A tryptophan on a β-strand, flanked by a leucine and a pair of acidic side chains, marked the binding site on the ribosomal silencing factor RsfS from Candidatus Finniella inopinata. The starting design was a helical minibinder of 91 residues. All structures and binding changes reported here were predicted, and none was measured.

Target: MVTLSPPELIELITEILDDRKALDIVILDLKDRGAIVDYMIIASATSGRQVGALADTLSQSLKQRGILPVVEGMAQADWVLVDAGDVWVHIFKPDIRLFYNLEKMWSGAQVPSDLIVA

Starting design: SREVEKLEKAIEELRRFFEENPELAEKYKRYFDLPENVFEYLIEGVKRGEIKDFRRRVERWAFIFALLVENHGVKEEVRELFERLFEKLLQ

Here is the predicted structure of the unmutated complex.
């Protein structure tokens, strides 16, 4: 099996995350930002155990399609990054996601102002 | 290894910066808790022979932390700290 296109990869990843009960899945298009990656997908999990389970399931499914991801953050499981090449997947506990707010520039909903530092 | 030494120096420089700048620490140190943890994880990965492409791993985190710096509008001194730490790691 050959490589997935970015839209196909995004669809695969979001279907896995949704099926496994990840919350608040957001897709960020970075192509026009000079970024070294085309897309980021951000999702929430309710516990470190669920963060880890999502990352493991995602990694296994990607490997079955011939994509060898790099996974970081599993030891603490507050924030796990799954690097699938053209797409990076961030899985967070909700309070960690809110604090770091990677999606701020693409979101219409603002993080509370006490988390934004000038 | 050289990568471990660079990562250890980055952790020490980060720690020293906030020790020397307590008002900046009060305001900004929390944003750096993740970078310090990432550097420690990279050290362990290098020591175990688990890092295939050290430069790419560092570049990915440099980009992520650049987004954090832009999103949160940090003081110039803190931005310069980020830039210096990652520049040294990528040399």
């Amino acid at each position: 099996m050959v490589t997935l296109s970015p839209p196909e990869l995004i669809e695969l990843i979001t279907e896995i995350l949704d099926d496994r009960k990840a919350l608040d899945i957001v897709i960020l298009d970075l192509k026009d930002r000079g970024a070294i990656v085309d897309y980021m997908i951000i999702a929430s999990a309710t516990s470190g155990r669920q963060v880890g389970a999502l990352a493991d399931t995602l990694s296994q499914s990607l490997k079955q399609r011939g994509i060898l991801p790099v996974v970081e953050g599993m030891a603490q499981a507050d924030w796990v990054l799954v690097d699938a090449g053209d797409v990076w997947v961030h899985i967070f506990k909700p309070d960690i996601r809110l604090f770091y707010n990677l999606e701020k520039m693409w979101s219409g909903a603002q993080v509370p102002s006490d988390l934004i530092v000038a | 290894s050289r990568e471990v030494e660079k990562l250890e120096k980055a952790i020490e420089e980060l720690r020293r910066f906030f020790e020397e700048n307590p008002e900046l620490a009060e305001k900004y140190k929390r944003y750096f808790d993740l970078p310090e943890n990432v550097f420690e994880y990279l050290i362990e990965g290098v020591k175990r022979g688990e890092i295939k492409d050290f430069r790419r791993r560092v570049e990915r985190w440099a980009f992520i932390f650049a987004l954090l710096v832009e999103n949160h509008g940090v003081k110039e001194e803190v931005r310069e700290l980020f830039e210096r730490l990652f520049e040294k790691l990528l040399q």

Each variant was made from the best design so far, called the parent, and compared with it.

## Variant 1: R56L

According to the prediction, the R56L variant bound far worse than the parent. Arg56, on the binder's third helix, had formed a salt bridge with target Asp83. Leucine is shorter and uncharged, so it could not replace that pairing. The variant had no reliably modelled pose, which left the lost bridge as a likely but unconfirmed cause.

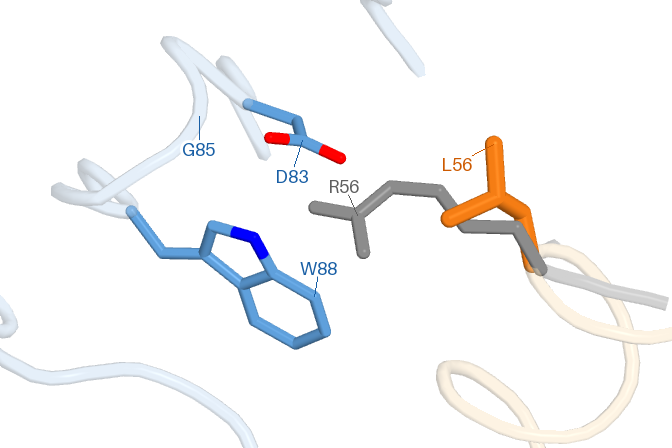
R56L near target Asp83, Gly85 and Trp88, with the old side chain in gray, the new one in orange and target residues in blue. Each close-up shows one of several predicted models, with close polar atoms joined by dashes; some don't hold up in repeat predictions, and the text doesn't count them.

## Variant 2: L34I and F63L

Benchmarked against the parent, the L34I/F63L variant ranked far lower for predicted binding. Binder Leu34, on the second helix, had rested against target Trp79 and Tyr100. Binder Phe63, on the third, had lain against target Leu30, Ala35, Ile36 and Trp88. Both replacements stayed hydrophobic but changed shape, and no dependable complex emerged. Their separate effects could not be told apart.

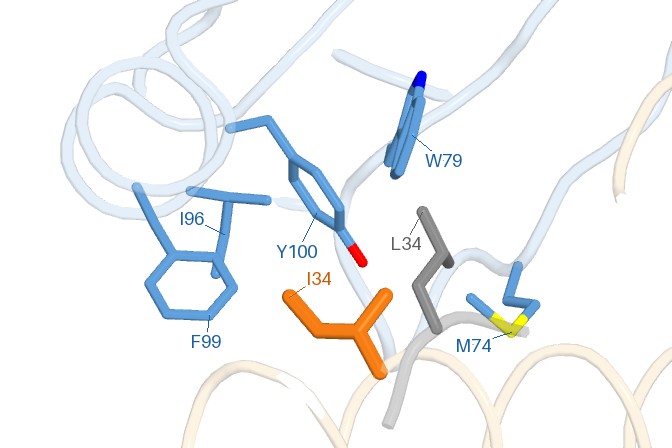
L34I near target Trp79, Phe99 and Tyr100.

## Variant 3: F63M

F63M gave a much worse predicted binder, with an uncertain placement on the target. Methionine is nonpolar but narrow and flexible. The result suggested that the patch around target Ile36 and Trp88 suited the broad, rigid ring of binder Phe63, and that hydrophobicity alone was not enough.

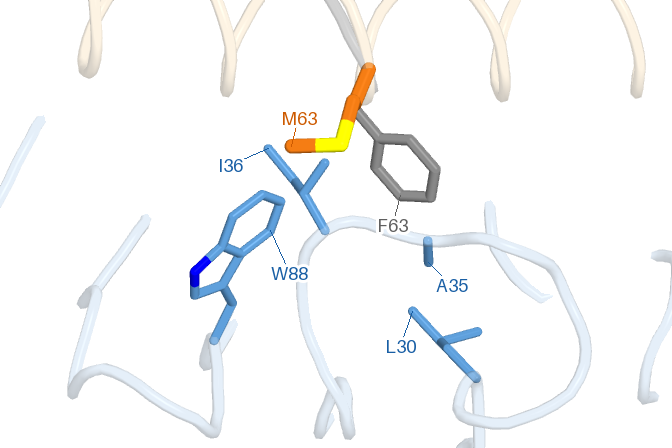
F63M, laid onto the earlier design's pose, near target Leu30, Ala35, Ile36 and Trp88.

## Variant 4: Y31F and R60K

Next to the parent, the Y31F/R60K variant was predicted to bind better. Binder Phe31 lacked the tyrosine hydroxyl but still leaned on target Phe99. Binder Lys60 kept arginine's salt bridges to target Glu72 and Asp83 and its packing against Leu81 and Trp88, though it no longer packed against Asp83. Elsewhere, binder Glu70 met target Met105. Neither substitution could be credited alone, and both were carried forward.

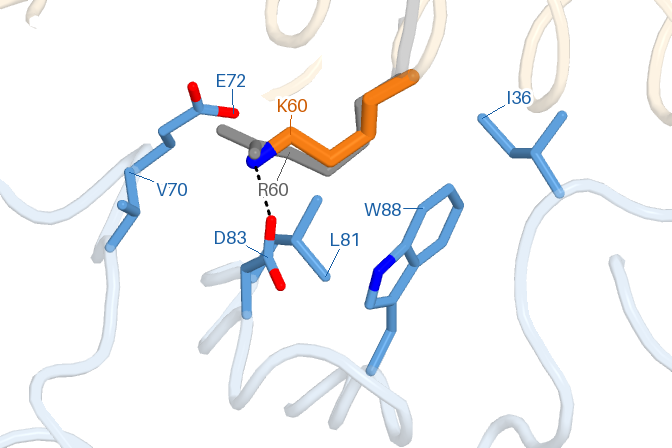
R60K among target Glu72, Leu81, Asp83 and Trp88.

## Variant 5: K60L

One would have expected the K60L variant to bind far more weakly than the parent. Binder Lys60 had offered a hydrocarbon stem to target Leu81 and Trp88 and a positive tip to Glu72 and Asp83. Leucine supplied only hydrocarbon, and no trustworthy pose was found. Leaving those carboxylates without this partner was probably costly.

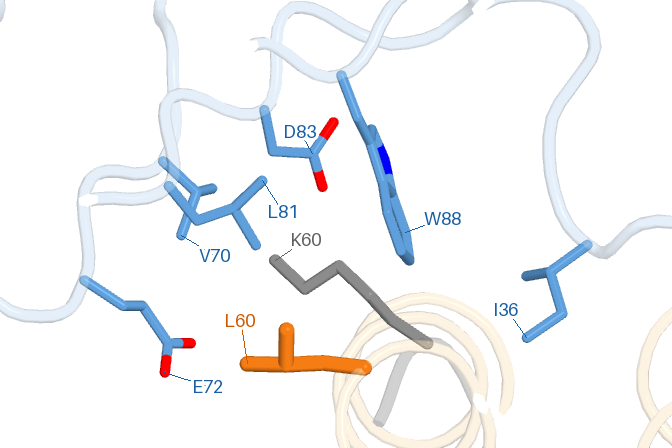
K60L near target Glu72, Leu81, Asp83 and Trp88.

## Variant 6: L68P

The prediction had the L68P variant binding far worse than the parent. Binder Leu68, on the third helix, had touched target Tyr100 and Leu102, whereas proline touched Phe99 and Tyr100. Binder Ile64 gained target His90, but binder Arg30 and Asn71 lost backbone hydrogen bonds to Tyr100 and Lys104, respectively, and Glu70 left target Met105. Proline has no amide hydrogen to give to a helix, so local distortion may have spread the damage.

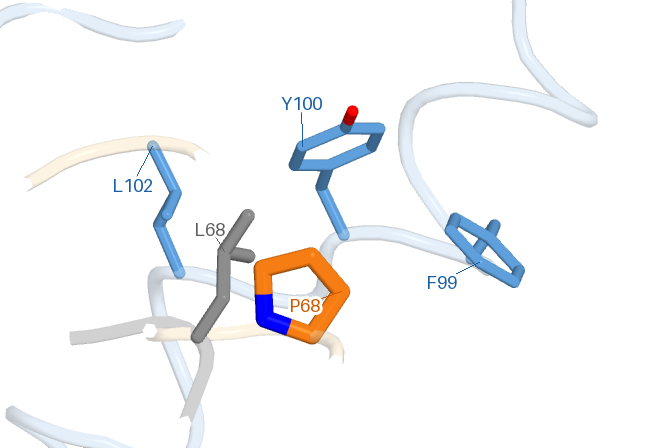
L68P beside target Phe99, Tyr100 and Leu102.

## Variant 7: K60E

Against the parent, the K60E variant ranked far lower for computed binding and could not be placed with confidence. Glutamate brought a negative charge where binder Lys60 had paired with target Glu72 and Asp83, presumably turning attraction into repulsion. Together with the leucine result, this pointed to a need for positive charge here.

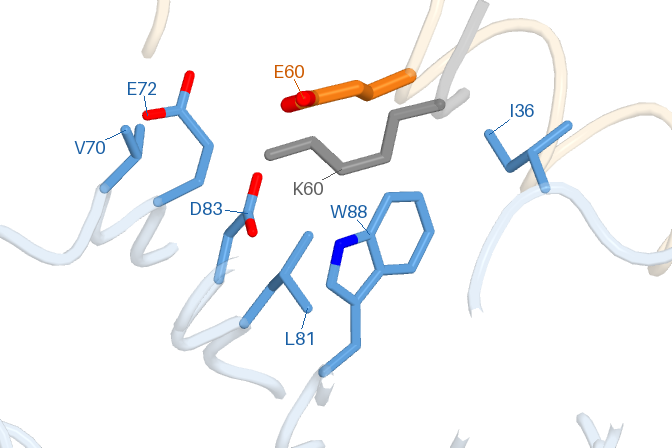
K60E near target Glu72, Asp83 and Trp88.

## Variant 8: N71F

N71F made a worse binder in the prediction. Binder Asn71, toward the end of the third helix, had hydrogen-bonded to the backbone of target Asn101 and Leu102, and through its own backbone to Lys104. Phenylalanine still packed against target Lys104 and Met105, but the hydrogen bonds disappeared, as did binder Glu70's contact with Met105. A small amide apparently matched this loop's polar backbone better than a bulky ring did.

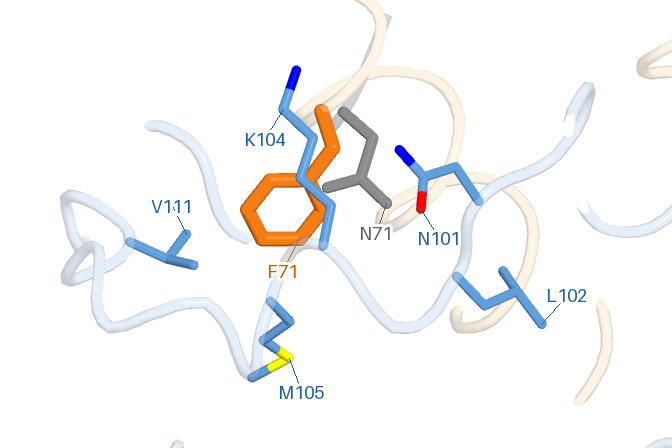
N71F beside target Asn101, Leu102, Lys104 and Met105.

## Variant 9: R30E and E59R

Next to the parent, the R30E/E59R variant bound worse as modelled. On the binder's second helix, Glu30 kept arginine's contact with target Phe99 but lost the backbone hydrogen bond to Tyr100. On the third, Glu59 had only grazed target Ile36, and Arg59 found no lasting partner. Binder Phe31 also left target Phe99, Tyr41 lost its hydrogen bond to target Val71, and Glu70 left target Met105. Neither charge reversal could be blamed alone.

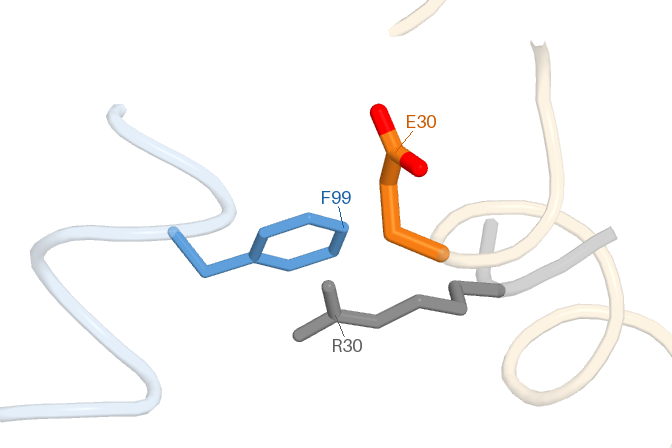
R30E beside target Phe99, with the old binder laid onto the new pose.

## Variant 10: Y41E

One would have expected the Y41E variant to bind more tightly than the parent. Binder Tyr41, on the second helix, had packed against target Glu72 and hydrogen-bonded to the backbone of Val71. Glutamate kept the packing and bonded instead to the backbone of Gly73. A carboxylate can accept a hydrogen bond from a backbone amide, which may have outweighed the nearby negative charge. Y41E was carried forward.

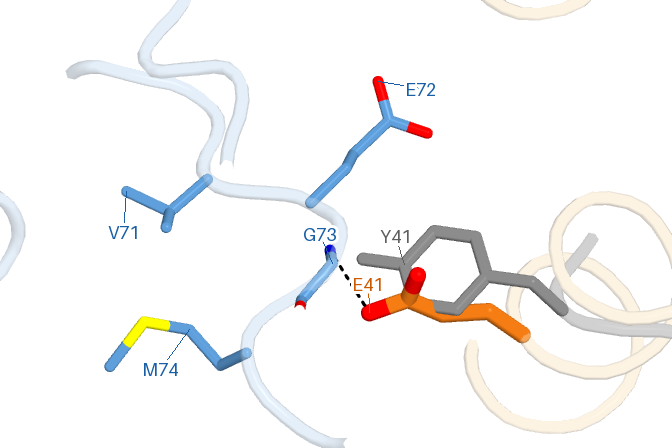
Y41E beside target Val71, Glu72 and Gly73.

## Variant 11: I43F

According to the prediction, the I43F variant bound about as well as the parent. Neither side chain at this position of the binder's second helix made sustained contact with the target, which fitted the neutral outcome. Binder Lys60 picked up packing against target Asp83 without evident benefit, and the parent was kept.

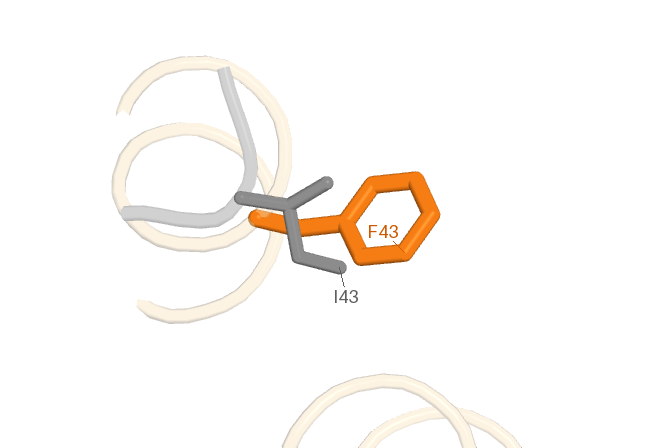
I43F, with no target residue close enough to be drawn.

## Variant 12: L68E

Benchmarked against the parent, the L68E variant ranked lower for predicted binding. In this parent, binder Leu68 lay against target Trp79, Tyr100 and Leu102, and glutamate retained only Tyr100. Binder Asn71 also lost its hold on target Lys104, and Phe63 left target Met40. A charged group probably fitted this largely nonpolar patch poorly. As with proline, removing leucine disturbed contacts beyond its own.

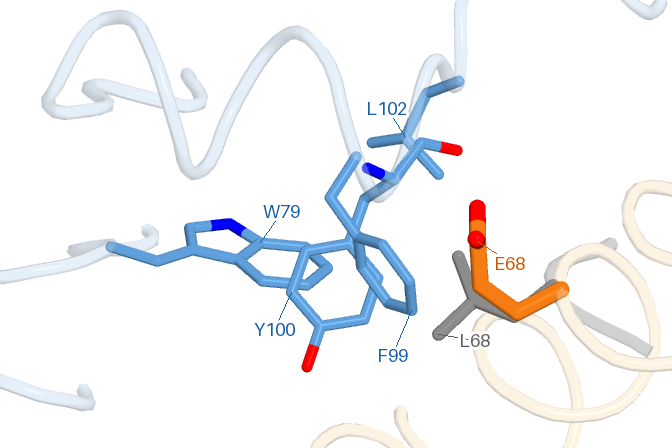
L68E near target Trp79, Tyr100 and Leu102.

## Variant 13: R57Q

R57Q produced a far worse computed binder. Arg57, on the binder's third helix, had lain along target Val70 and Glu72 and formed a salt bridge with the latter. Glutamine, shorter and neutral, merely brushed Val70, Glu72 and Asp83. Binder Trp61 lost target Trp79, while Phe63 exchanged target Met40 for Trp106. Arginine's reach and charge both seemed to matter.

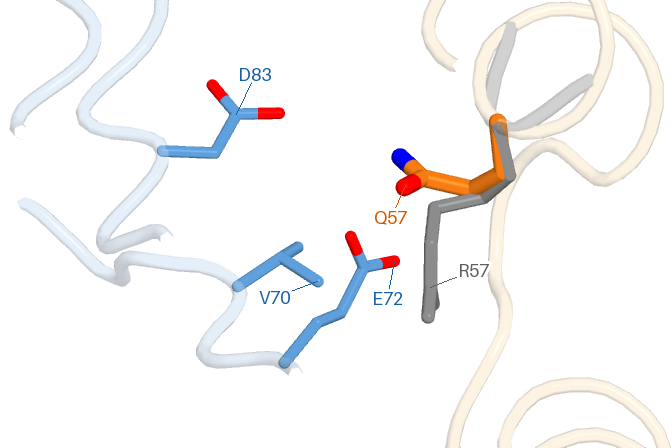
R57Q near target Val70, Glu72 and Asp83.

## Variant 14: R56Q and F63L

Next to the parent, the R56Q/F63L variant was modelled as binding far worse. Binder Gln56 lost the salt bridge to target Asp83 and gained no stable contact. Binder Leu63 only skimmed target Ile36, where phenylalanine had covered Ala35, Ile36, Met40 and Trp88. The pose shifted, with binder Glu41 moving from target Glu72 toward Gly73 and Ala75, and binder His72 leaving target Phe99. Either substitution could have contributed, since changing each position alone had already been costly.

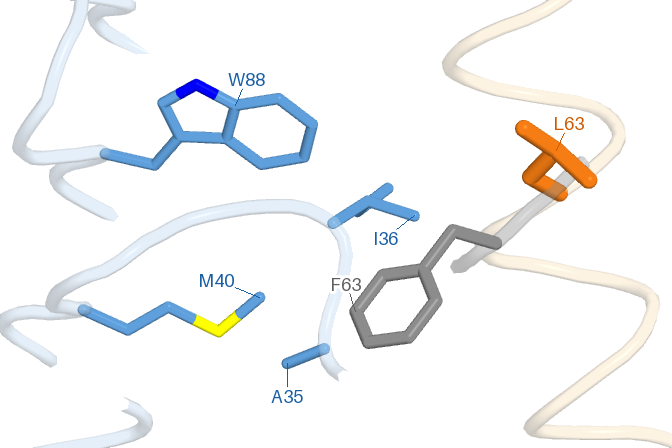
F63L near target Ala35, Ile36, Met40 and Trp88.

## Variant 15: R30Y and R57H

One would have expected far weaker binding from the R30Y/R57H variant than from the parent. Binder Tyr30 spread over target Ile96, Phe99 and Tyr100 but lacked the backbone hydrogen bond to Tyr100. Binder His57, short and mostly neutral, kept target Val70 but lost Glu72. Binder Phe63 gained target Trp106, and Asn71 lost its hydrogen bond to target Lys104. The missing salt bridge echoed R57Q, though a cost from R30Y could not be excluded.

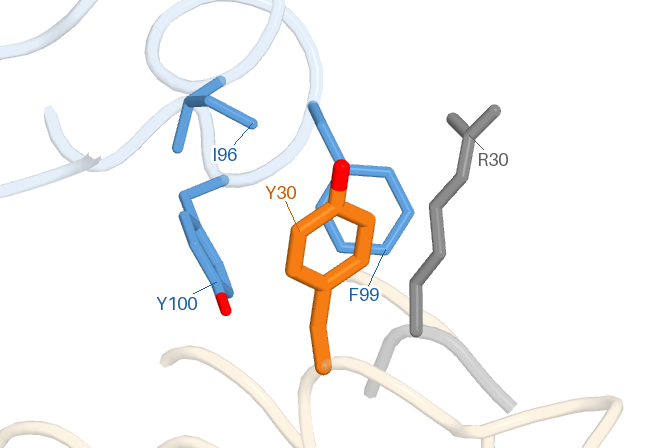
R30Y beside target Ile96, Phe99 and Tyr100.

## Variant 16: P35A

The prediction had the P35A variant binding better than the parent. Neither proline nor alanine at this position of the binder's second helix held a contact with the target, but nearby binder Phe31 gained packing against target Tyr100. Alanine suits helices, so the benefit may have come indirectly from a more regular backbone. P35A was kept.

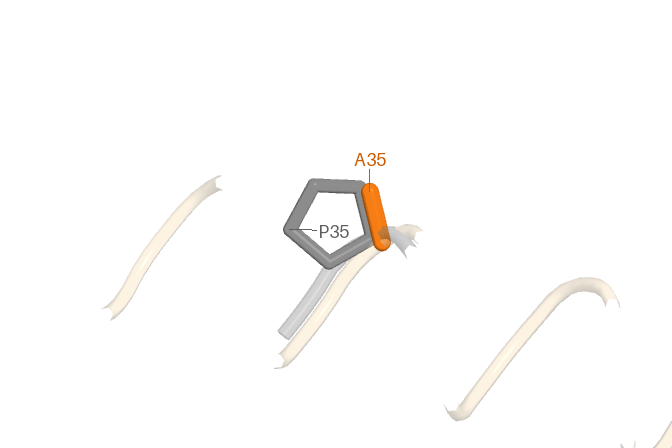
P35A, with no target residue near enough to be drawn.

## What the predictions favored

The best design carried Y31F, P35A, Y41E and R60K. It had a confidently modelled interface and was predicted to bind far better than the starting design.

Final design: SREVEKLEKAIEELRRFFEENPELAEKYKRFFDLAENVFEELIEGVKRGEIKDFRRRVEKWAFIFALLVENHGVKEEVRELFERLFEKLLQ

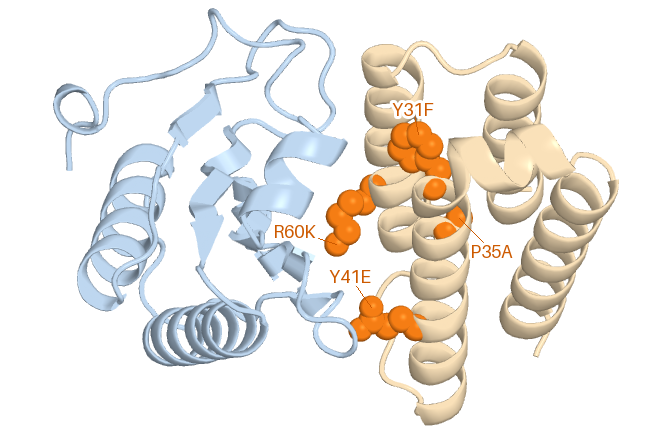
The final complex, with the target in pale blue, the binder in pale orange and side chains that differ from the start as orange spheres.

The predictions favored long, positive side chains on the binder's third helix: Arg56 facing target Asp83, Arg57 facing Glu72, and Lys60 reaching both. Beside them, they favored an aromatic ring at binder position 63 against target Ile36 and Trp88, leucine at 68 against Trp79 and Tyr100, and asparagine at 71 for the backbone of the target loop around Asn101. Binder Trp61, Ile64 and Leu67 added packing but were never varied.

On the binder's second helix, the predictions favored glutamate at 41, near target Gly73, and alanine over proline at 35. Arg30, Phe31 and Leu34 together covered target Trp79, Phe99 and Tyr100, although none was tested alone. The changes to avoid were removing positive charge at binder positions 56, 57 or 60, shrinking Phe63, placing proline or an acid at 68, and trading Asn71's hydrogen bonds for bulk.